# Nanobody mutants against RimM

The target was the 16S rRNA processing protein RimM from Bacillota.

Target sequence: MSLQILRPVTIKARVTESLKARLTAELNAAIKQLDDEMAELESQVKRAQLTATISPQQQLQLHQLVEQERAVRAEKKAQLQEEIRRVQALPLGAEVVQGTIQATATVKVGDSLDALMTAEIVVEDGKVIEIRGEV

Starting nanobody, numbered sequentially along the chain: QWQLVESGGGLVQAGGSLRLSCTASGFPVSIALTGWYRQTAGNEREWVAFINPSGSTTYADSVKGRFTISRDNAKNTVYLQMNSLKPEDTAVYYCAATVQTFFIDVTYWGQGTPVTVSS

Here is the predicted structure of the unmutated complex.
Amino acid sequence: MSLQILRPVTIKARVTESLKARLTAELNAAIKQLDDEMAELESQVKRAQLTATISPQQQLQLHQLVEQERAVRAEKKAQLQEEIRRVQALPLGAEVVQGTIQATATVKVGDSLDALMTAEIVVEDGKVIEIRGEV
Amino acid sequence: QWQLVESGGGLVQAGGSLRLSCTASGFPVSIALTGWYRQTAGNEREWVAFINPSGSTTYADSVKGRFTISRDNAKNTVYLQMNSLKPEDTAVYYCAATVQTFFIDVTYWGQGTPVTVSS
């Protein structure tokens, strides 16, 4: 007797120069988004200061908001820049976890459940190059 | 560069024991999900055992009760104690470590250490 189930399969991408370039571009896009968000906030604050009467307390609160948002984004940007260096230093043959998909499997008495639940698919530049575990 | 170096493989009689070592450089094993895979000729790599940063261990059914994974943070090394070895355990054993960064998870591999279990 057998039963069909759904179980997870981990997708890993084998590191190539093309993958490094793609990951670096994604990280740079995230940095650009942080910079754009900060520029938009600064523009909104400057507009508010030019068009409204602002008390000394309100002026201090705006300054504190801008500096806090700048500090948070500077920290995230530094983390992204470090991650770019890590991506560039990845050895060929390392694998980047891309995510998990759900796939069917046929289960029968005697099968190893752990083997069914630890399956991996390795891709290289869009092509499946290795399947690990029970599929 | 982050590296994993395996050692301790070799030839052993069925029923015997070996201890494999995997030493990491460039990162502490205490932050990684570290484990062992094995591969026979003409087949895919199969998962054997791993230890997570908290120290929790998980084993493939085929090795439960015979193999024990452990970690020594001071030596930056993960061990696989293999007891009651069978000819079916013959394979190249690979250490793998998955390190979670802020934005990506990366699995690093050692170069493998061969284990032969003779009848």

All structures and binding outcomes described here were computed, and none was measured in an experiment.

## D105F

The D105F mutant was predicted to be a much weaker binder than the starting sequence. In the nanobody's CDR3 loop, Asp105 had rested against Val97, in a target strand, and shared a backbone hydrogen bond with it. Phenylalanine has the same backbone groups, so its bulky ring may have hindered the pairing, although the mutant could not be placed reliably on the target.

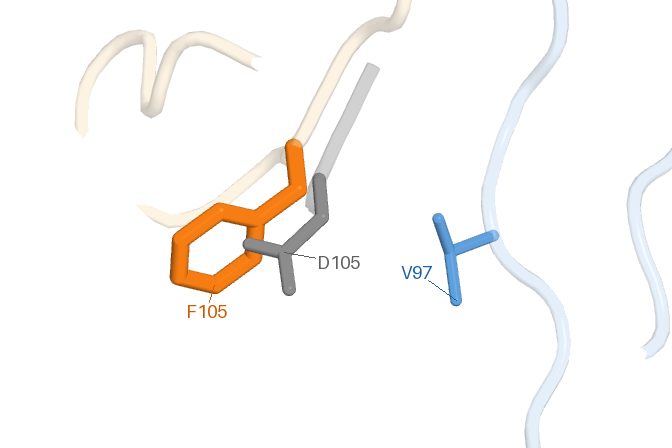
D105F is laid onto the parent pose beside target Val97, with the old side chain in gray, the new one in orange and the target in blue. Throughout, dashed lines are the polar contacts of just the one model drawn; a bond that most other predictions lack is treated as absent in the text.

## I104T and D105N

Together, I104T and D105N were computed to be highly unfavorable. Binder Ile104 had leaned on Glu83, in a target helix, and hydrogen-bonded to it through its own backbone. Threonine offered less nonpolar surface, while asparagine removed the charge beside target Val97. No dependable complex emerged, and the two effects could not be separated.

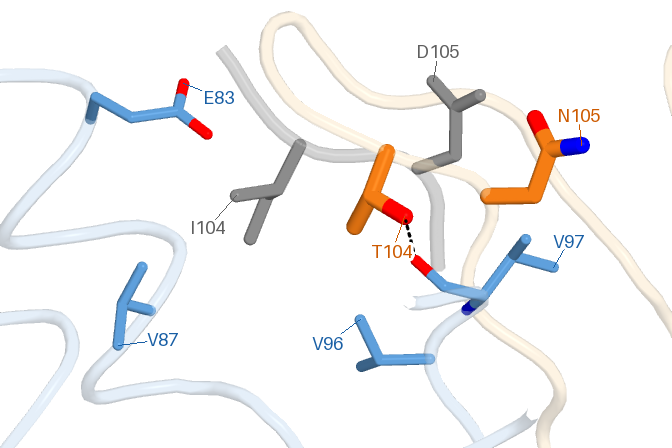
I104T and D105N are shown with target Glu83, Val87, Val96 and Val97.

## F103H and I104V

Predicted affinity was far lower with F103H and I104V. Binder Phe103 had covered a helical patch formed by target Leu27, Gln79, Leu80 and Glu83. Histidine is more polar than phenylalanine and valine is shorter than isoleucine, so reduced hydrophobic contact was a possible cause, though the new contacts were uncertain.

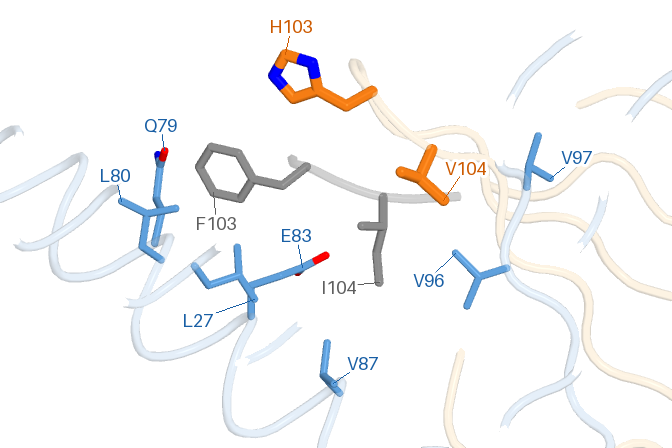
F103H and I104V are overlaid on the parent pose near target Leu27, Gln79, Leu80 and Glu83.

## F103I and T107D

The combination of F103I and T107D was predicted to be severely damaging. Binder Thr107 had hydrogen-bonded to target Lys12 and paired its backbone with that of Glu95. Aspartate might suit the lysine, but it would also bring a negative charge near the glutamate. Without a reliable pose, that possible repulsion could not be distinguished from the change of shape at position 103.

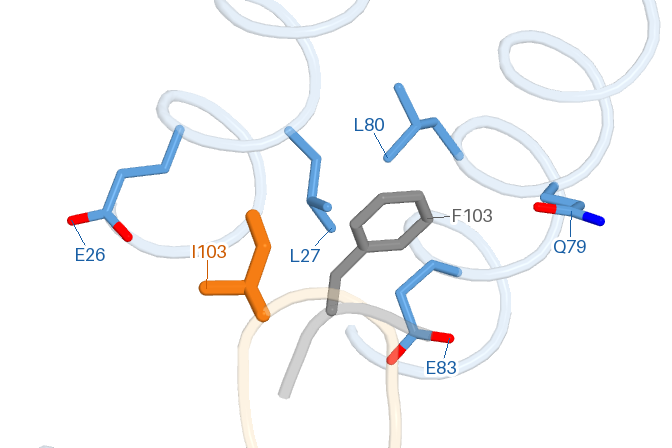
F103I is shown among target Glu26, Leu27, Gln79, Leu80 and Glu83.

## F102G and F103H

The mutant carrying F102G and F103H was expected to be a far weaker binder. Both phenylalanines had touched target Gln79, with Phe103 also reaching Leu27 and Leu80. Replacing both removed much of the loop's nonpolar surface and probably made it more flexible, which may explain why no convincing binding mode appeared.

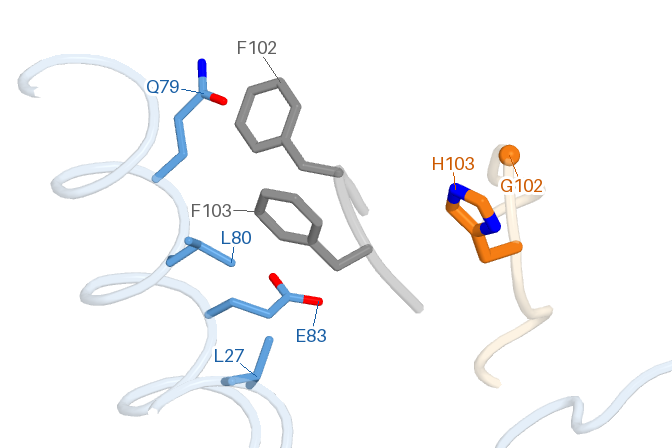
F102G and F103H are superimposed on the parent pose beside target Leu27, Gln79, Leu80 and Glu83.

## F102L and T107V

Pairing F102L with T107V was computed to be strongly unfavorable. Valine resembles threonine in shape but has no hydroxyl to offer target Lys12, and leucine replaced the flat ring that had met target Gln79. Either loss could have mattered, and the mutant's placement was too uncertain to tell.

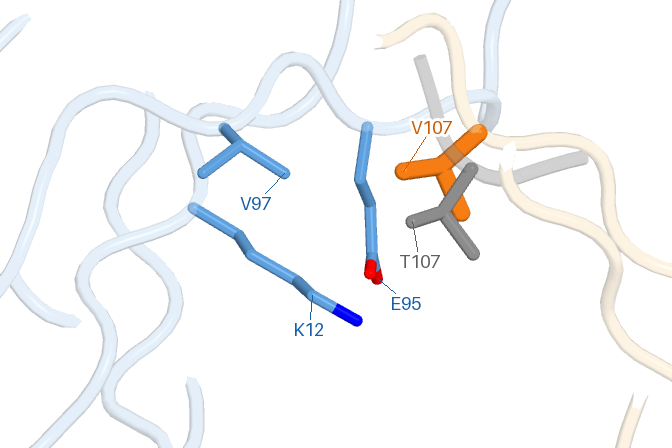
T107V is laid onto the parent pose next to target Lys12, Glu95 and Val97.

## F103Q and I104T

With F103Q and I104T, predicted affinity was again much lower. Two adjacent hydrophobic residues that had lain against target Glu83 became polar. No trustworthy pose was obtained, but the pair was presumably a poor match for the leucines near that glutamate.

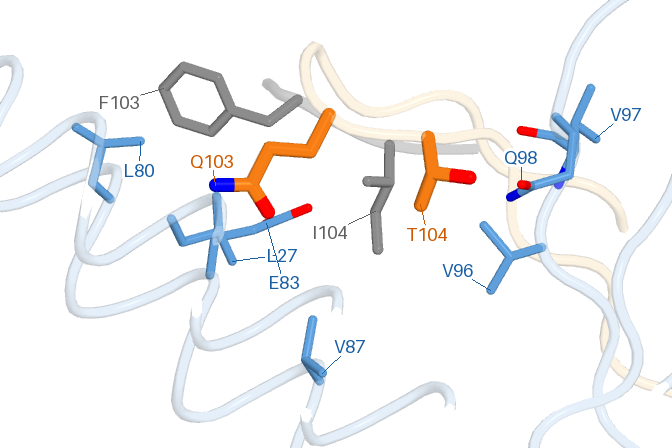
F103Q and I104T appear with target residues including Leu27, Leu80, Glu83 and Val87.

## F103V and I104T

F103V combined with I104T was predicted to be very damaging. Position 103 stayed nonpolar this time, yet the contacts around target Glu83 could no longer be modelled with confidence. All three mutants containing Thr104 had fared badly, which suggested a need for isoleucine's hydrophobic bulk, although I104T was never tested alone. The starting design remained the parent sequence.

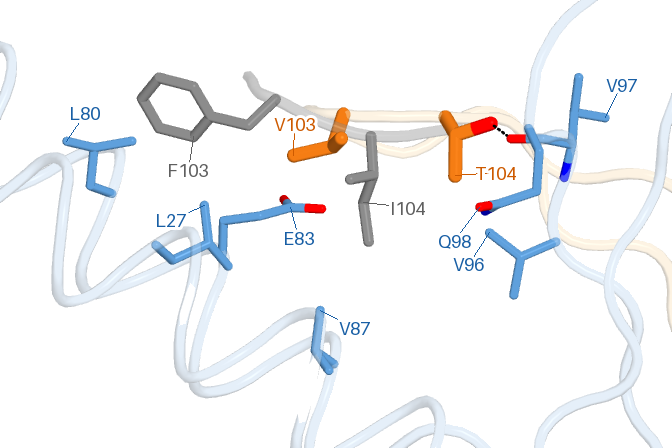
F103V and I104T are drawn near target Leu27, Leu80, Glu83 and Val87.

## N52R and F103V

N52R with F103V was predicted to be advantageous, and this mutant became the parent sequence. Position 52, in CDR2, made no consistent target contact as either asparagine or arginine. Val103 gave up the ring's contacts with target Leu27, Gln79 and Leu80, but stayed against Glu83 and formed a backbone hydrogen bond to it. Binder Phe102 gained its own backbone bond to Glu83 and a contact with Leu80.

The smaller residue may have let the loop settle around the glutamate, whose carboxylate is a good partner for backbone NH groups. The contrast with the preceding mutant cast further suspicion on Thr104, but an indirect contribution from Arg52 could not be excluded.

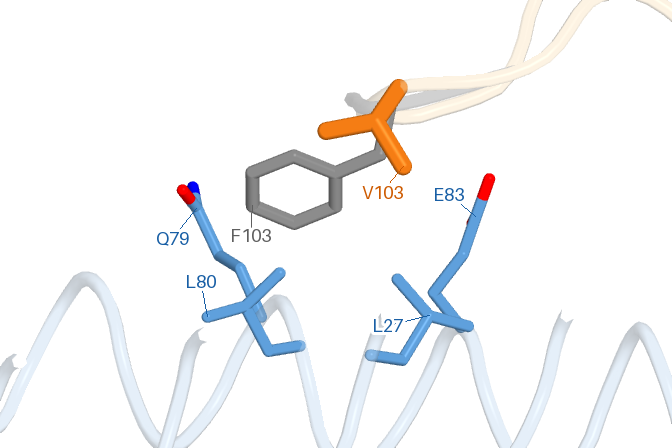
F103V is shown with target Leu27, Gln79, Leu80 and Glu83.

## D105Y

Against the new parent sequence, D105Y was computed to be highly unfavorable. Asp105 had still been paired with target Val97, whereas the tyrosine mutant had no well-defined pose. Taken with D105F, this suggested that a large aromatic side chain interfered with the close approach of the two backbones.

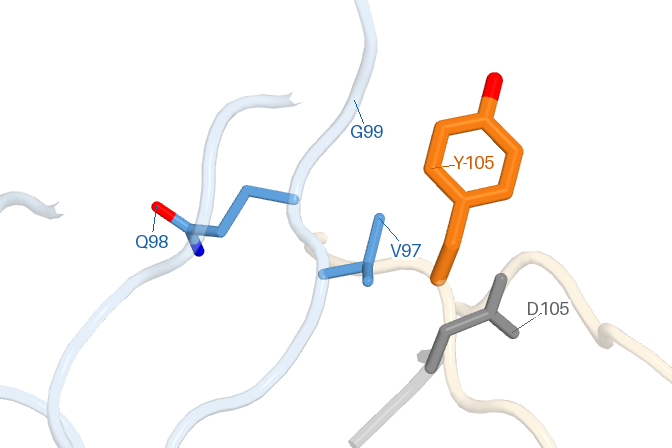
D105Y is shown alongside target Val97, Gln98 and Gly99.

## T101G

The T101G mutant was expected to be a stronger binder and was carried forward as the parent sequence. Thr101 had hydrogen-bonded to target Glu83 and rested on Arg86, while glycine only grazed them. Elsewhere, binder Trp2 now lay against Arg86, and Ile104 reached target Leu23 and Leu27. Removing the side chain apparently gave the loop room or freedom to seat Ile104 among the leucines, a gain that may have outweighed the lost hydrogen bond.

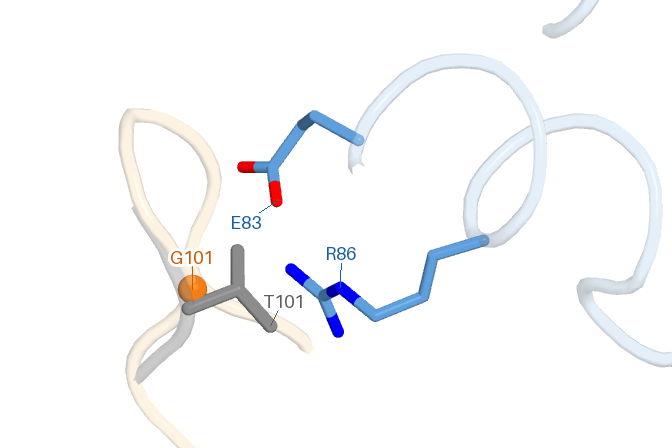
T101G is drawn beside target Glu83 and Arg86.

## F102Q and T107H

Introducing F102Q and T107H left predicted affinity far lower. In the parent sequence, Phe102 had contacted target Gln79 and Leu80, and Thr107 had bonded to Lys12 and Glu95. Glutamine would be a poorer partner for leucine, and histidine may have been too large to reproduce threonine's bonding geometry. The modelled complex was too uncertain to confirm either idea.

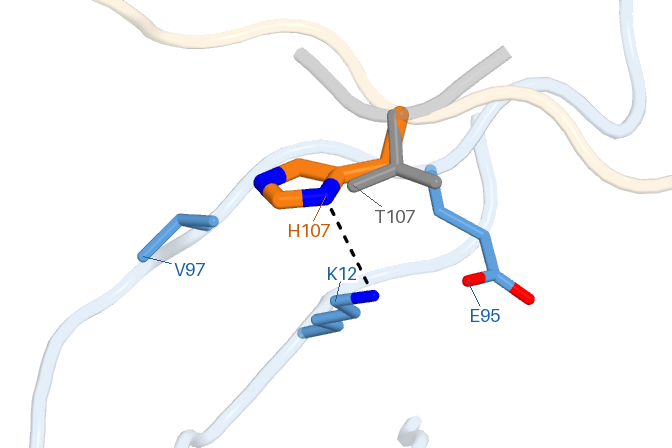
T107H appears with target Lys12, Glu95 and Val97.

## T98Q and D105L

T98Q together with D105L was predicted to be severely damaging. Binder Thr98 had only brushed target Lys12 and Val97, while Asp105 had sat directly on Val97. Both mutations added bulk near that strand, so crowding was a plausible cause, though no reliable pose was available to show it.

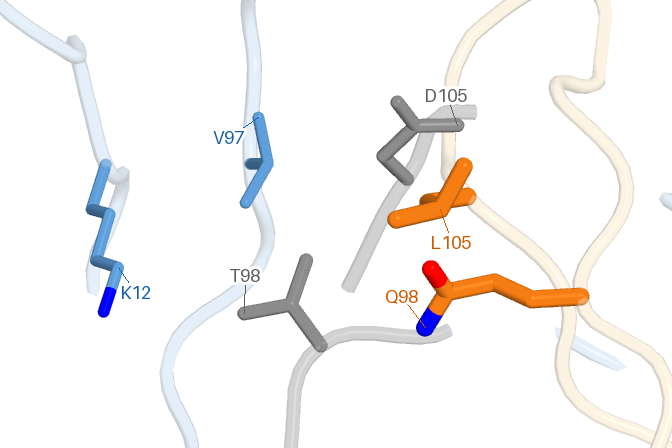
T98Q and D105L are shown near target Lys12 and Val97.

## T58A and D105A

The T58A and D105A pair was computed to be favorable, and both mutations entered the parent sequence. Ala58, in CDR2, kept the contact with target Asp114, and Ala105 kept both the packing and the backbone bond with Val97, so that pairing did not require aspartate. Binder Tyr37 lost its hydrogen bond to target Glu120, and Val103 no longer pressed against Glu83. These contacts did not explain the improvement, and neither mutation could be credited alone.

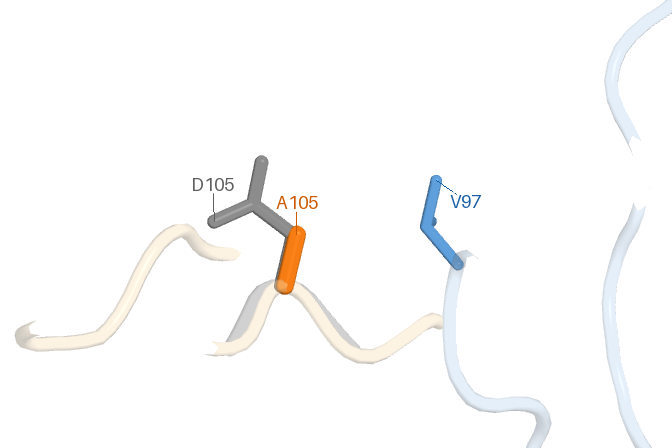
D105A is drawn against target Val97.

## I104Y and A105P

The mutant with I104Y and A105P was expected to be a much weaker binder and was not kept. Ile104 had nestled against target Leu23, Leu27 and Glu83, where tyrosine may have been too large. Proline lacks a backbone NH and restricts the chain, so it could have disrupted the pairing with Val97. The mutant's own contacts could not be established.

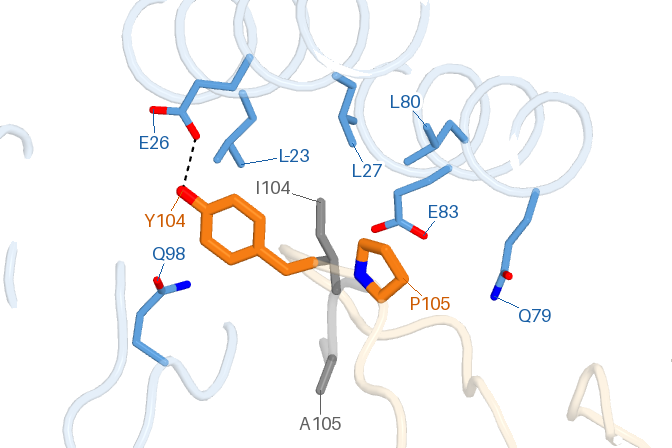
I104Y and A105P are shown with target residues including Leu23, Leu27, Glu83 and Gln98.

## Final sequence

The best design carried N52R, T58A, T101G, F103V and D105A. Its predicted affinity was far higher than that of the starting nanobody, and its interface was modelled with confidence.

Final nanobody: QWQLVESGGGLVQAGGSLRLSCTASGFPVSIALTGWYRQTAGNEREWVAFIRPSGSTAYADSVKGRFTISRDNAKNTVYLQMNSLKPEDTAVYYCAATVQGFVIAVTYWGQGTPVTVSS

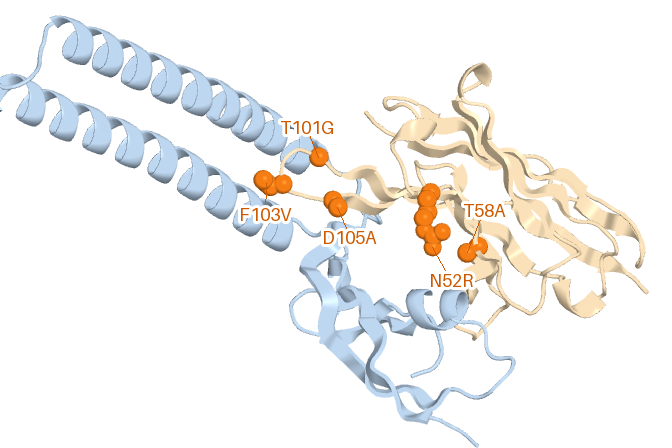
The whole complex is shown with the target in pale blue, the binder in pale orange and the side chains that differ from the start as orange spheres.

## What the predictions favored

The predictions favored an interface carried by CDR3 residues 102 to 108. On the target's helices, the backbone of binder residues 102 to 104 bonded to Glu83, while hydrophobic side chains covered the surroundings: Phe102 met Lys76, Gln79 and Leu80, and Ile104 met Leu23 and Leu27. Glycine was preferred to threonine at 101, and valine sufficed at 103 in the presence of Arg52 and Ile104.

Along the target's strands, the preferred design had a small residue at 105, pairing with Val97, and threonine at 107, bonding to Lys12 and Glu95. Binder Val106 and Tyr108 added nonpolar contact with target Leu90. Framework tryptophans extended the interface, with Trp2 on target Arg86, Trp47 on Asp114, Ala115 and Thr118, and Trp109 on Glu95 and Arg132.

The clearest thing to avoid was an aromatic residue at 105. The predictions also disfavored leucine or proline there, polar residues at 103, and every tested replacement of Phe102, Ile104 or Thr107, although that evidence came only from double mutants.